The starting design was a 68-residue helical minibinder directed at a 3-hydroxymyristoyl/3-hydroxydecanoyl-(acyl carrier protein) dehydratase from Povalibacter.

Target sequence: MLRIPEIGRVQRTDTGVRLDFAVPASLEYFEGHFPGCALLPGVVQIGWAIEFARQHIPFDASFRSLAGVKFTRVIQPGASITLLLSFDRDRNELTFEYQVDGQPCSGGRALFEVIR

Starting design: SDEEEELLIKIVRSLAEQIKEEYSKSSSLEEIKEKRKEKMKNFIGNTIDPKLYKKLKKAFIETLEKSQ

Binder helix 1 laid L7, L8, I11, V12 and L15 against a hydrophobic surface formed by target L2, V43, I46, I50, F63, L66 and V69. Its S14 and Q18 hydrogen-bonded to the backbone of target L66 and V69. In helix 2, N42 and F43 made main-chain hydrogen bonds to target G42 and V43, and the following loop rested T47 and I48 on target Y29.

All structures and effects on binding described here were predicted by a model, and none was measured. Each mutant was compared with the template, the best design up to that point.

## Mutant 1

E4V/I11F/I44Q ranked far worse than the starting design. The model could not place this mutant with confidence, leaving no new contacts to interpret. Binder I11 had sat among target V43, I46, I50 and F63, where a phenyl ring may have been too bulky. However, E4V also removed a side chain bonded to the target L2 backbone, and I44Q altered a residue grazing target P41 and V43.

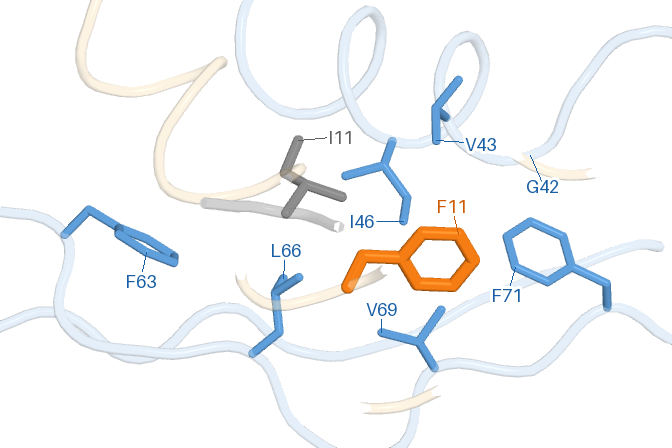
I11F is shown near target V43, I46 and F63, with the old side chain gray, the new one orange and target residues blue. Dashes in these pictures mark polar contacts in a single prediction; the description keeps to bonds found in a majority of the models.

## Mutant 2

E4G/N42S/T47F ranked level with the template, which was retained. Binder G4 gave up target M1 and L2, while S42 kept the bond to target G42, as a main-chain interaction allows. F47 lost threonine's hydrogen bond to target Y29 but lay against Y29 and V44. Either these polar contacts mattered little or the new packing offset their loss.

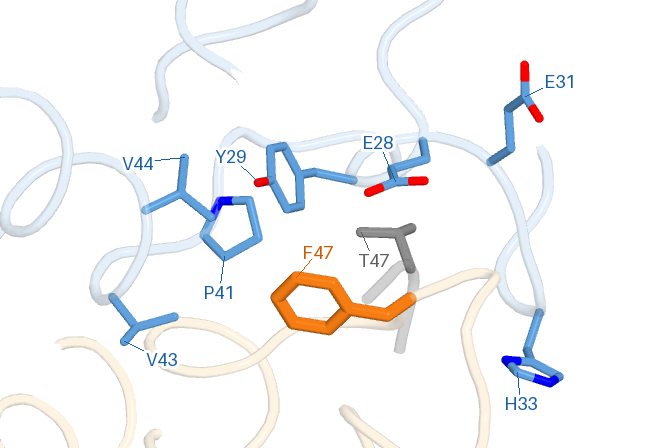
T47F is shown with target Y29, P41 and V44.

## Mutant 3

F43I outperformed the template in silico and replaced it. The isoleucine preserved the main-chain bonds to target G42 and V43 but gave up the ring's contact with target F71, which now met binder L15. The smaller side chain may have let helix 1 settle against F71.

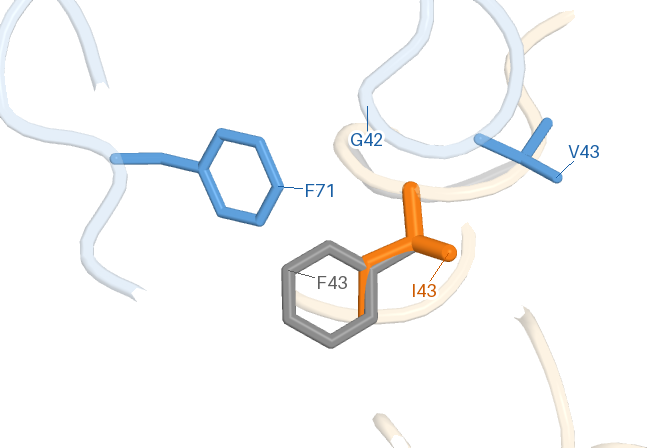
F43I is shown with target G42, V43 and F71.

## Mutant 4

L7A/L8I/K10I was far inferior by the score. Binder L7 had covered target I50 and F63, whereas alanine only brushed F63. I8 shifted from target V43 to L2, binder V12 also lost V43, and I10 stayed on target F63. Thinner coverage of the hydrophobic surface was a plausible cause, though no single substitution could be blamed.

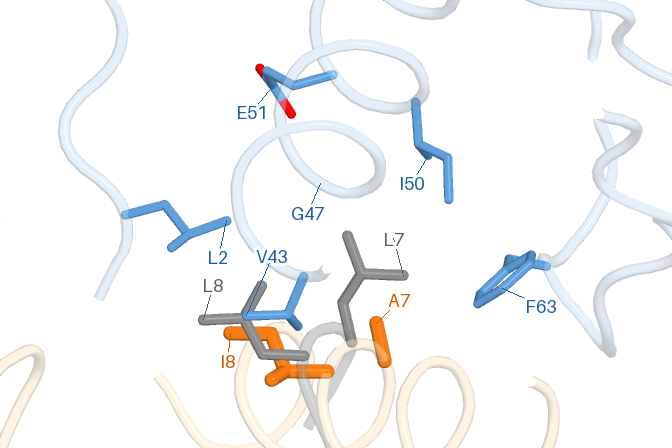
L8I and L7A are shown with target L2, V43, I50 and F63.

## Mutant 5

E4N/L8V/L15Q/L52I underperformed by a wide margin. Binder Q15 remained against target I46, L66 and V69 but lost F71, and an amide is costly to bury among nonpolar groups. That may have outweighed the new contacts of binder V8 with target F30 and binder I52 with target M1. N4, like the glutamate before it, hardly met the target.

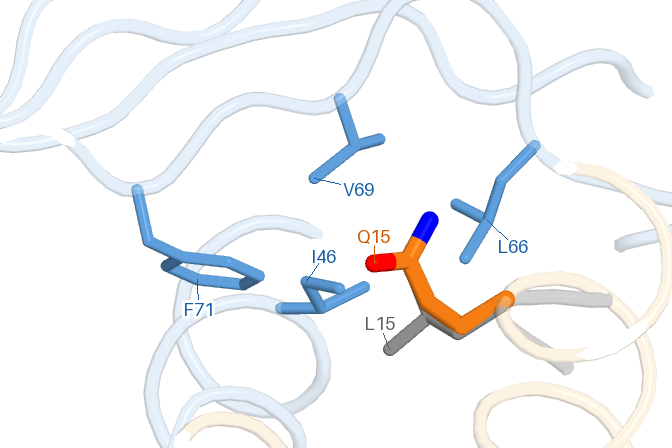
L15Q is shown with target I46, L66, V69 and F71.

## Mutant 6

E4A/K10R/L15K/Q18E ranked worse than the template. Binder R10 and K15 gained hydrogen bonds to the backbone of target F63 and V69, respectively, and E18 bonded to target G68 where glutamine had bonded to V69. A4 made no lasting contact. Leucine's packing against target I46, L66, V69 and F71 was gone, and the added polar bonds apparently did not compensate.

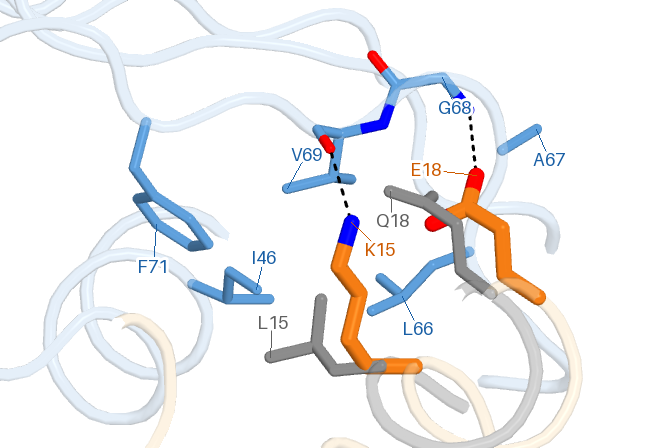
L15K and Q18E are shown with target I46, L66, G68, V69 and F71.

## Mutant 7

With L7K/L8I/K10R/I48V, the design ranked far worse. Binder K7 abandoned target I50 and F63, and I8 moved from target V43 toward M1 and L2. R10 and V48 only skimmed target F63 and E28, which their predecessors had packed against. As in mutant 4, the loss of both leucines from the hydrophobic surface was a likely contributor.

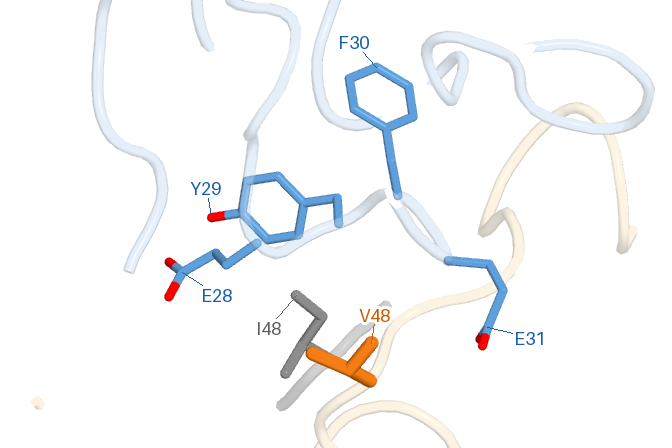
I48V is shown with target E28, Y29, F30 and E31.

## Mutant 8

V12G was inferior to the template by the score. Binder V12 had rested on target V43, which glycine scarcely reached. This lone substitution suggested that even a small hydrophobic contact counted here, although glycine may also have destabilized helix 1.

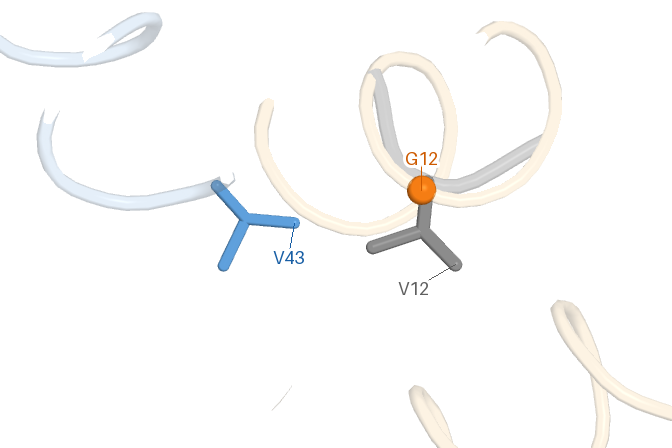
V12G is shown with target V43.

## Mutant 9

K41F left the ranking essentially unchanged and was not carried forward. Binder K41 had only grazed target L39, while the phenylalanine lay against F34, C37 and L39. The ring suited this nonpolar patch chemically, and the contacts did not explain why no gain followed.

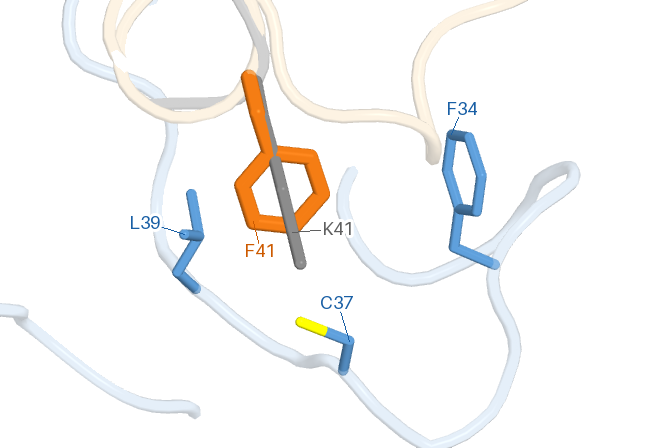
K41F is shown with target F34, C37 and L39.

## Mutant 10

K10A performed on a par with the template, which stayed in place. Alanine still touched target F63, as lysine had. The part of the side chain nearest the helix evidently sufficed for this contact, with little need for the charge.

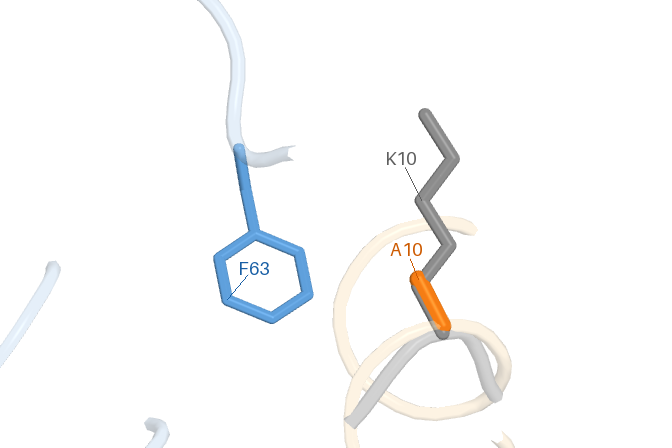
K10A is shown with target F63.

## Mutant 11

L8H/N42I/N46G was superior by the score and became the template. Binder H8 kept target V43 and added L2. I42 retained the main-chain bond to target G42 and brought a nonpolar side chain onto F71. G46 lay lightly along target Y29 to F34, perhaps letting the binder approach that segment, since binder K41 now met target F34 and C37 and binder Y53 met target H33. The benefit could not be apportioned among the substitutions.

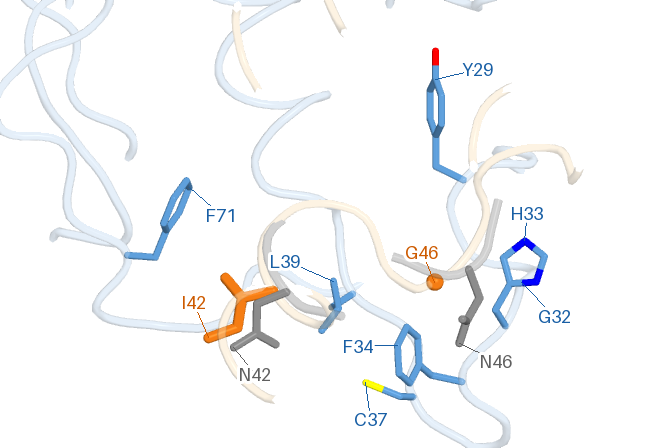
N46G and N42I are shown with target Y29, H33, F34 and F71.

## Mutant 12

L7Y/L15N/K41Y/I43H ranked far worse, and no reliable binding arrangement emerged. The substitutions put polar groups at binder positions 7 and 15, where leucines had covered target I50, F63, I46 and L66. They also changed K41, beside target F34 and C37, and I43, within the main-chain pairing. Any of these could have disrupted the modelled fit.

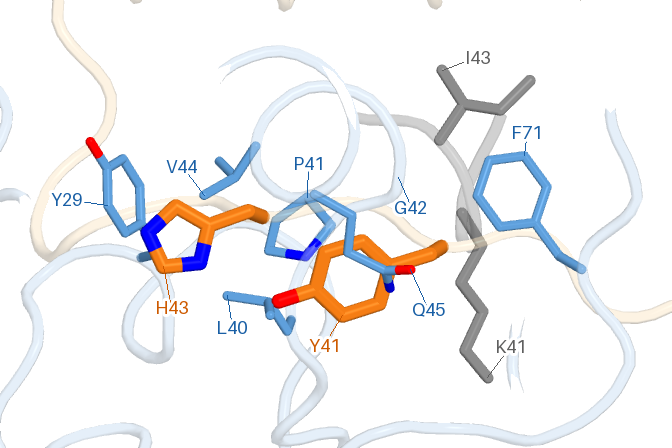
K41Y and I43H are laid onto the template's pose near target P41, G42 and F71.

## Mutant 13

K10G made no appreciable difference to the ranking, and the template was kept. Glycine all but lost the contact that binder K10 had made with target F63. Together with K10A, this indicated that the side chain at position 10 contributed little to predicted binding.

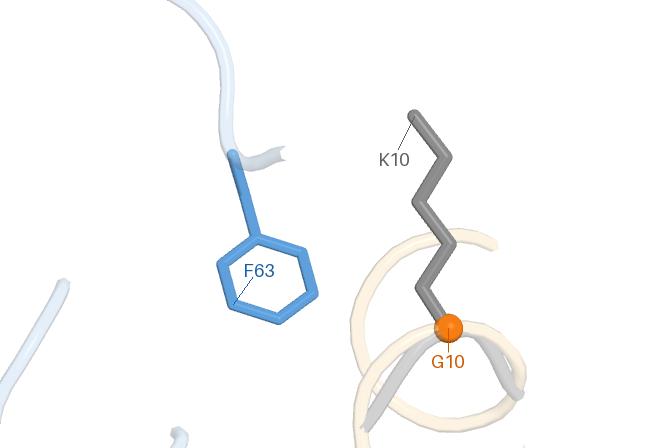
K10G is shown with target F63.

## Mutant 14

H8W underperformed the template in silico. Tryptophan kept histidine's contacts with target L2 and V43 and extended to V44, but binder K41 lost target C37. The larger ring may have nudged the binder out of its preferred seat, so that reaching further brought no net benefit.

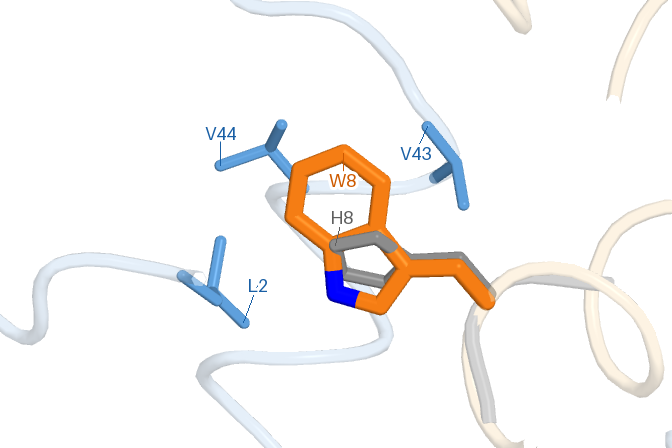
H8W is shown with target L2, V43 and V44.

## Mutant 15

L7M/H8W/K10F proved far inferior by the score. Each new side chain kept the old contacts and added to them: M7 reached target L2, W8 reached Y29, F30 and V44, and F10 reached R64. Further along the helix, however, binder I11 lost target F63, and binder S14 lost target S65 and its hydrogen bond to L66. The combined bulk probably pushed helix 1 away from the target strand.

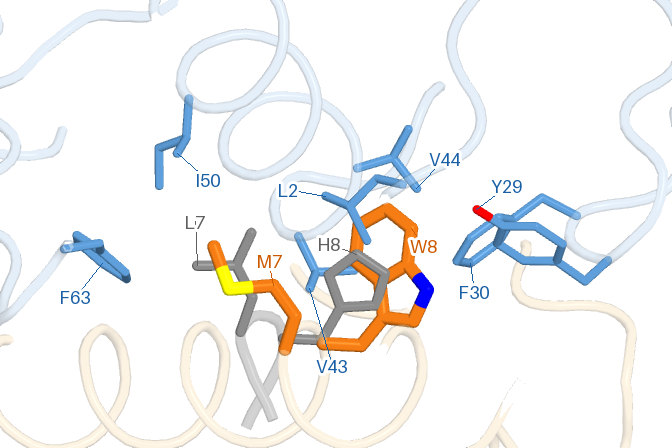
H8W and L7M are shown with target L2, Y29, F30, V43, I50 and F63.

## Mutant 16

L15W ranked about the same as the template and was not adopted. Tryptophan kept target L66, V69 and F71, lost I46, and hydrogen-bonded to the V69 backbone. Binder I43 gained packing, while binder K41 and Y53 lost their contacts with the target loop around H33 and F34. The site seemed to accept a large, mostly nonpolar ring, with gains and losses in balance.

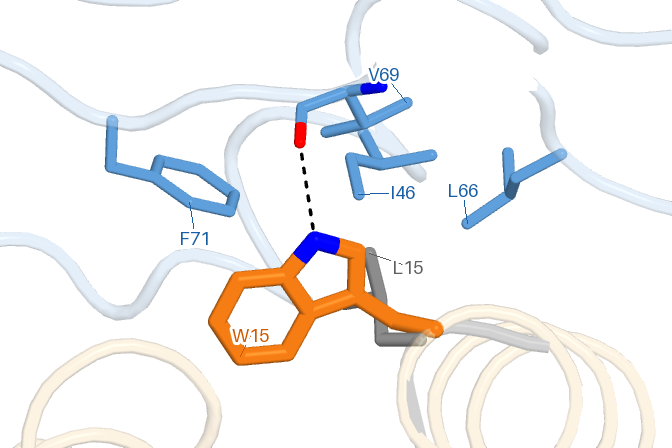
L15W is shown with target I46, L66, V69 and F71.

## Mutant 17

S28D/K41F/T47V/F60Y outperformed the template in silico and took its place. Binder T47, by then only loosely in contact, gave way to a valine that packed on target P41 and hydrogen-bonded through its backbone to H33. F41 added target L39 to the lysine's contacts with F34 and C37. Binder positions 28 and 60 stayed off the interface. K41F alone had been neutral in an earlier template, so V47 was a plausible contributor, though its effect was never isolated.

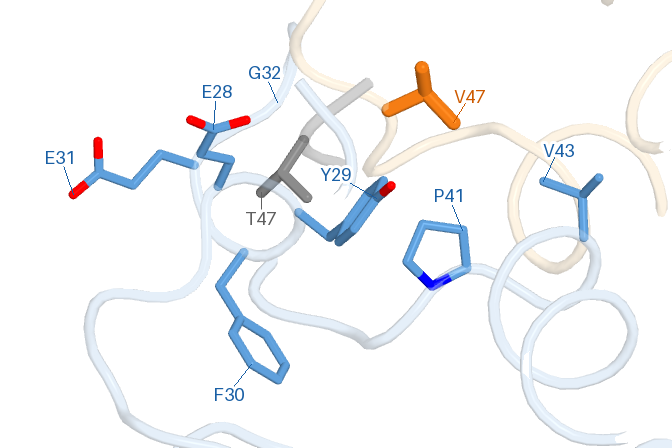
T47V is shown with target Y29, G32 and P41.

## Mutant 18

D2K/K10G/I48P was comparable by the score and did not displace the template. Binder position 2 remained off the target, and G10 again loosened the contact with target F63. P48 exchanged isoleucine's contacts with target E28, Y29, E31 and G32 for one with L2, and binder V47 lost its bond to target H33. The contacts did not explain why these losses cost so little.

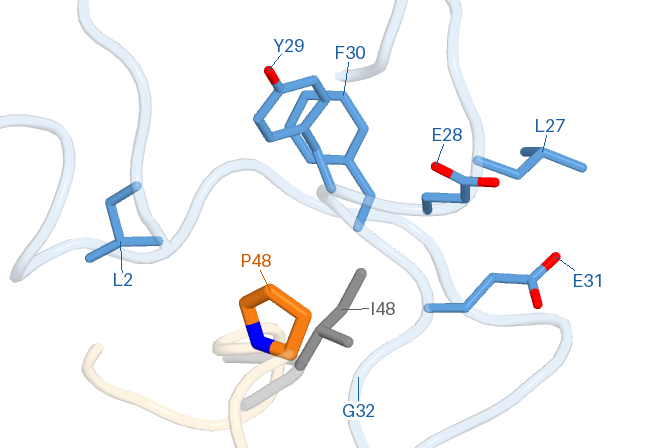
I48P is shown with target L2, E28, Y29, E31 and G32.

## The final design and the target's preferences

Mutant 17 was the best design overall. It carried L8H/S28D/K41F/N42I/F43I/N46G/T47V/F60Y, ranked far better than the starting design and had a confidently predicted interface.

Final design: SDEEEELHIKIVRSLAEQIKEEYSKSSDLEEIKEKRKEKMFIIIGGVIDPKLYKKLKKAYIETLEKSQ

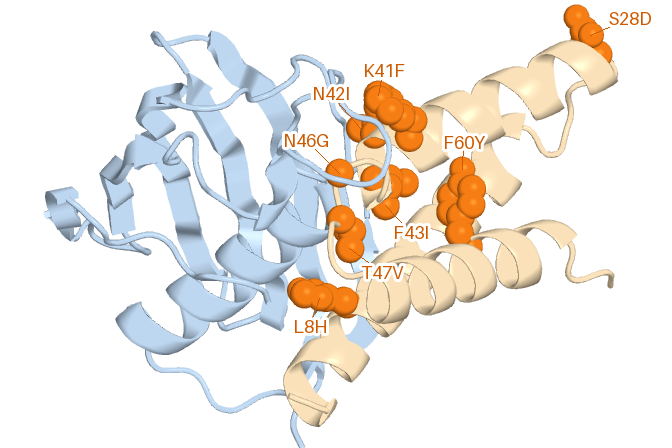
The whole final complex is shown with the target pale blue, the binder pale orange and the side chains that differ from the start as orange spheres.

The predictions favored a helix 1 with nonpolar side chains at L7, I11, V12 and L15, covering target V43, I46, I50, F63, L66, V69 and F71. Beside them, binder S14 and Q18 supplied polar groups to the exposed backbone of target L66, G68 and V69. Binder position 8 accommodated leucine or histidine, position 15 tolerated tryptophan, and position 10 needed no particular side chain.

In helix 2, the favored designs kept the main-chain bonds to target G42 and V43, with isoleucine preferred over phenylalanine at binder position 43. Nonpolar F41, I42 and V47 faced target F34, F71 and P41, respectively, and G46 sat in the binder's loop, although these residues improved the ranking only in combinations.

The predictions disfavored glycine at binder position 12 and tryptophan at position 8. Less certainly, because other substitutions accompanied them, they argued against replacing L7, putting small polar or charged side chains at position 15, or enlarging I11. Added bulk was especially unfavorable when it came at the expense of the helix's contact with the target strand.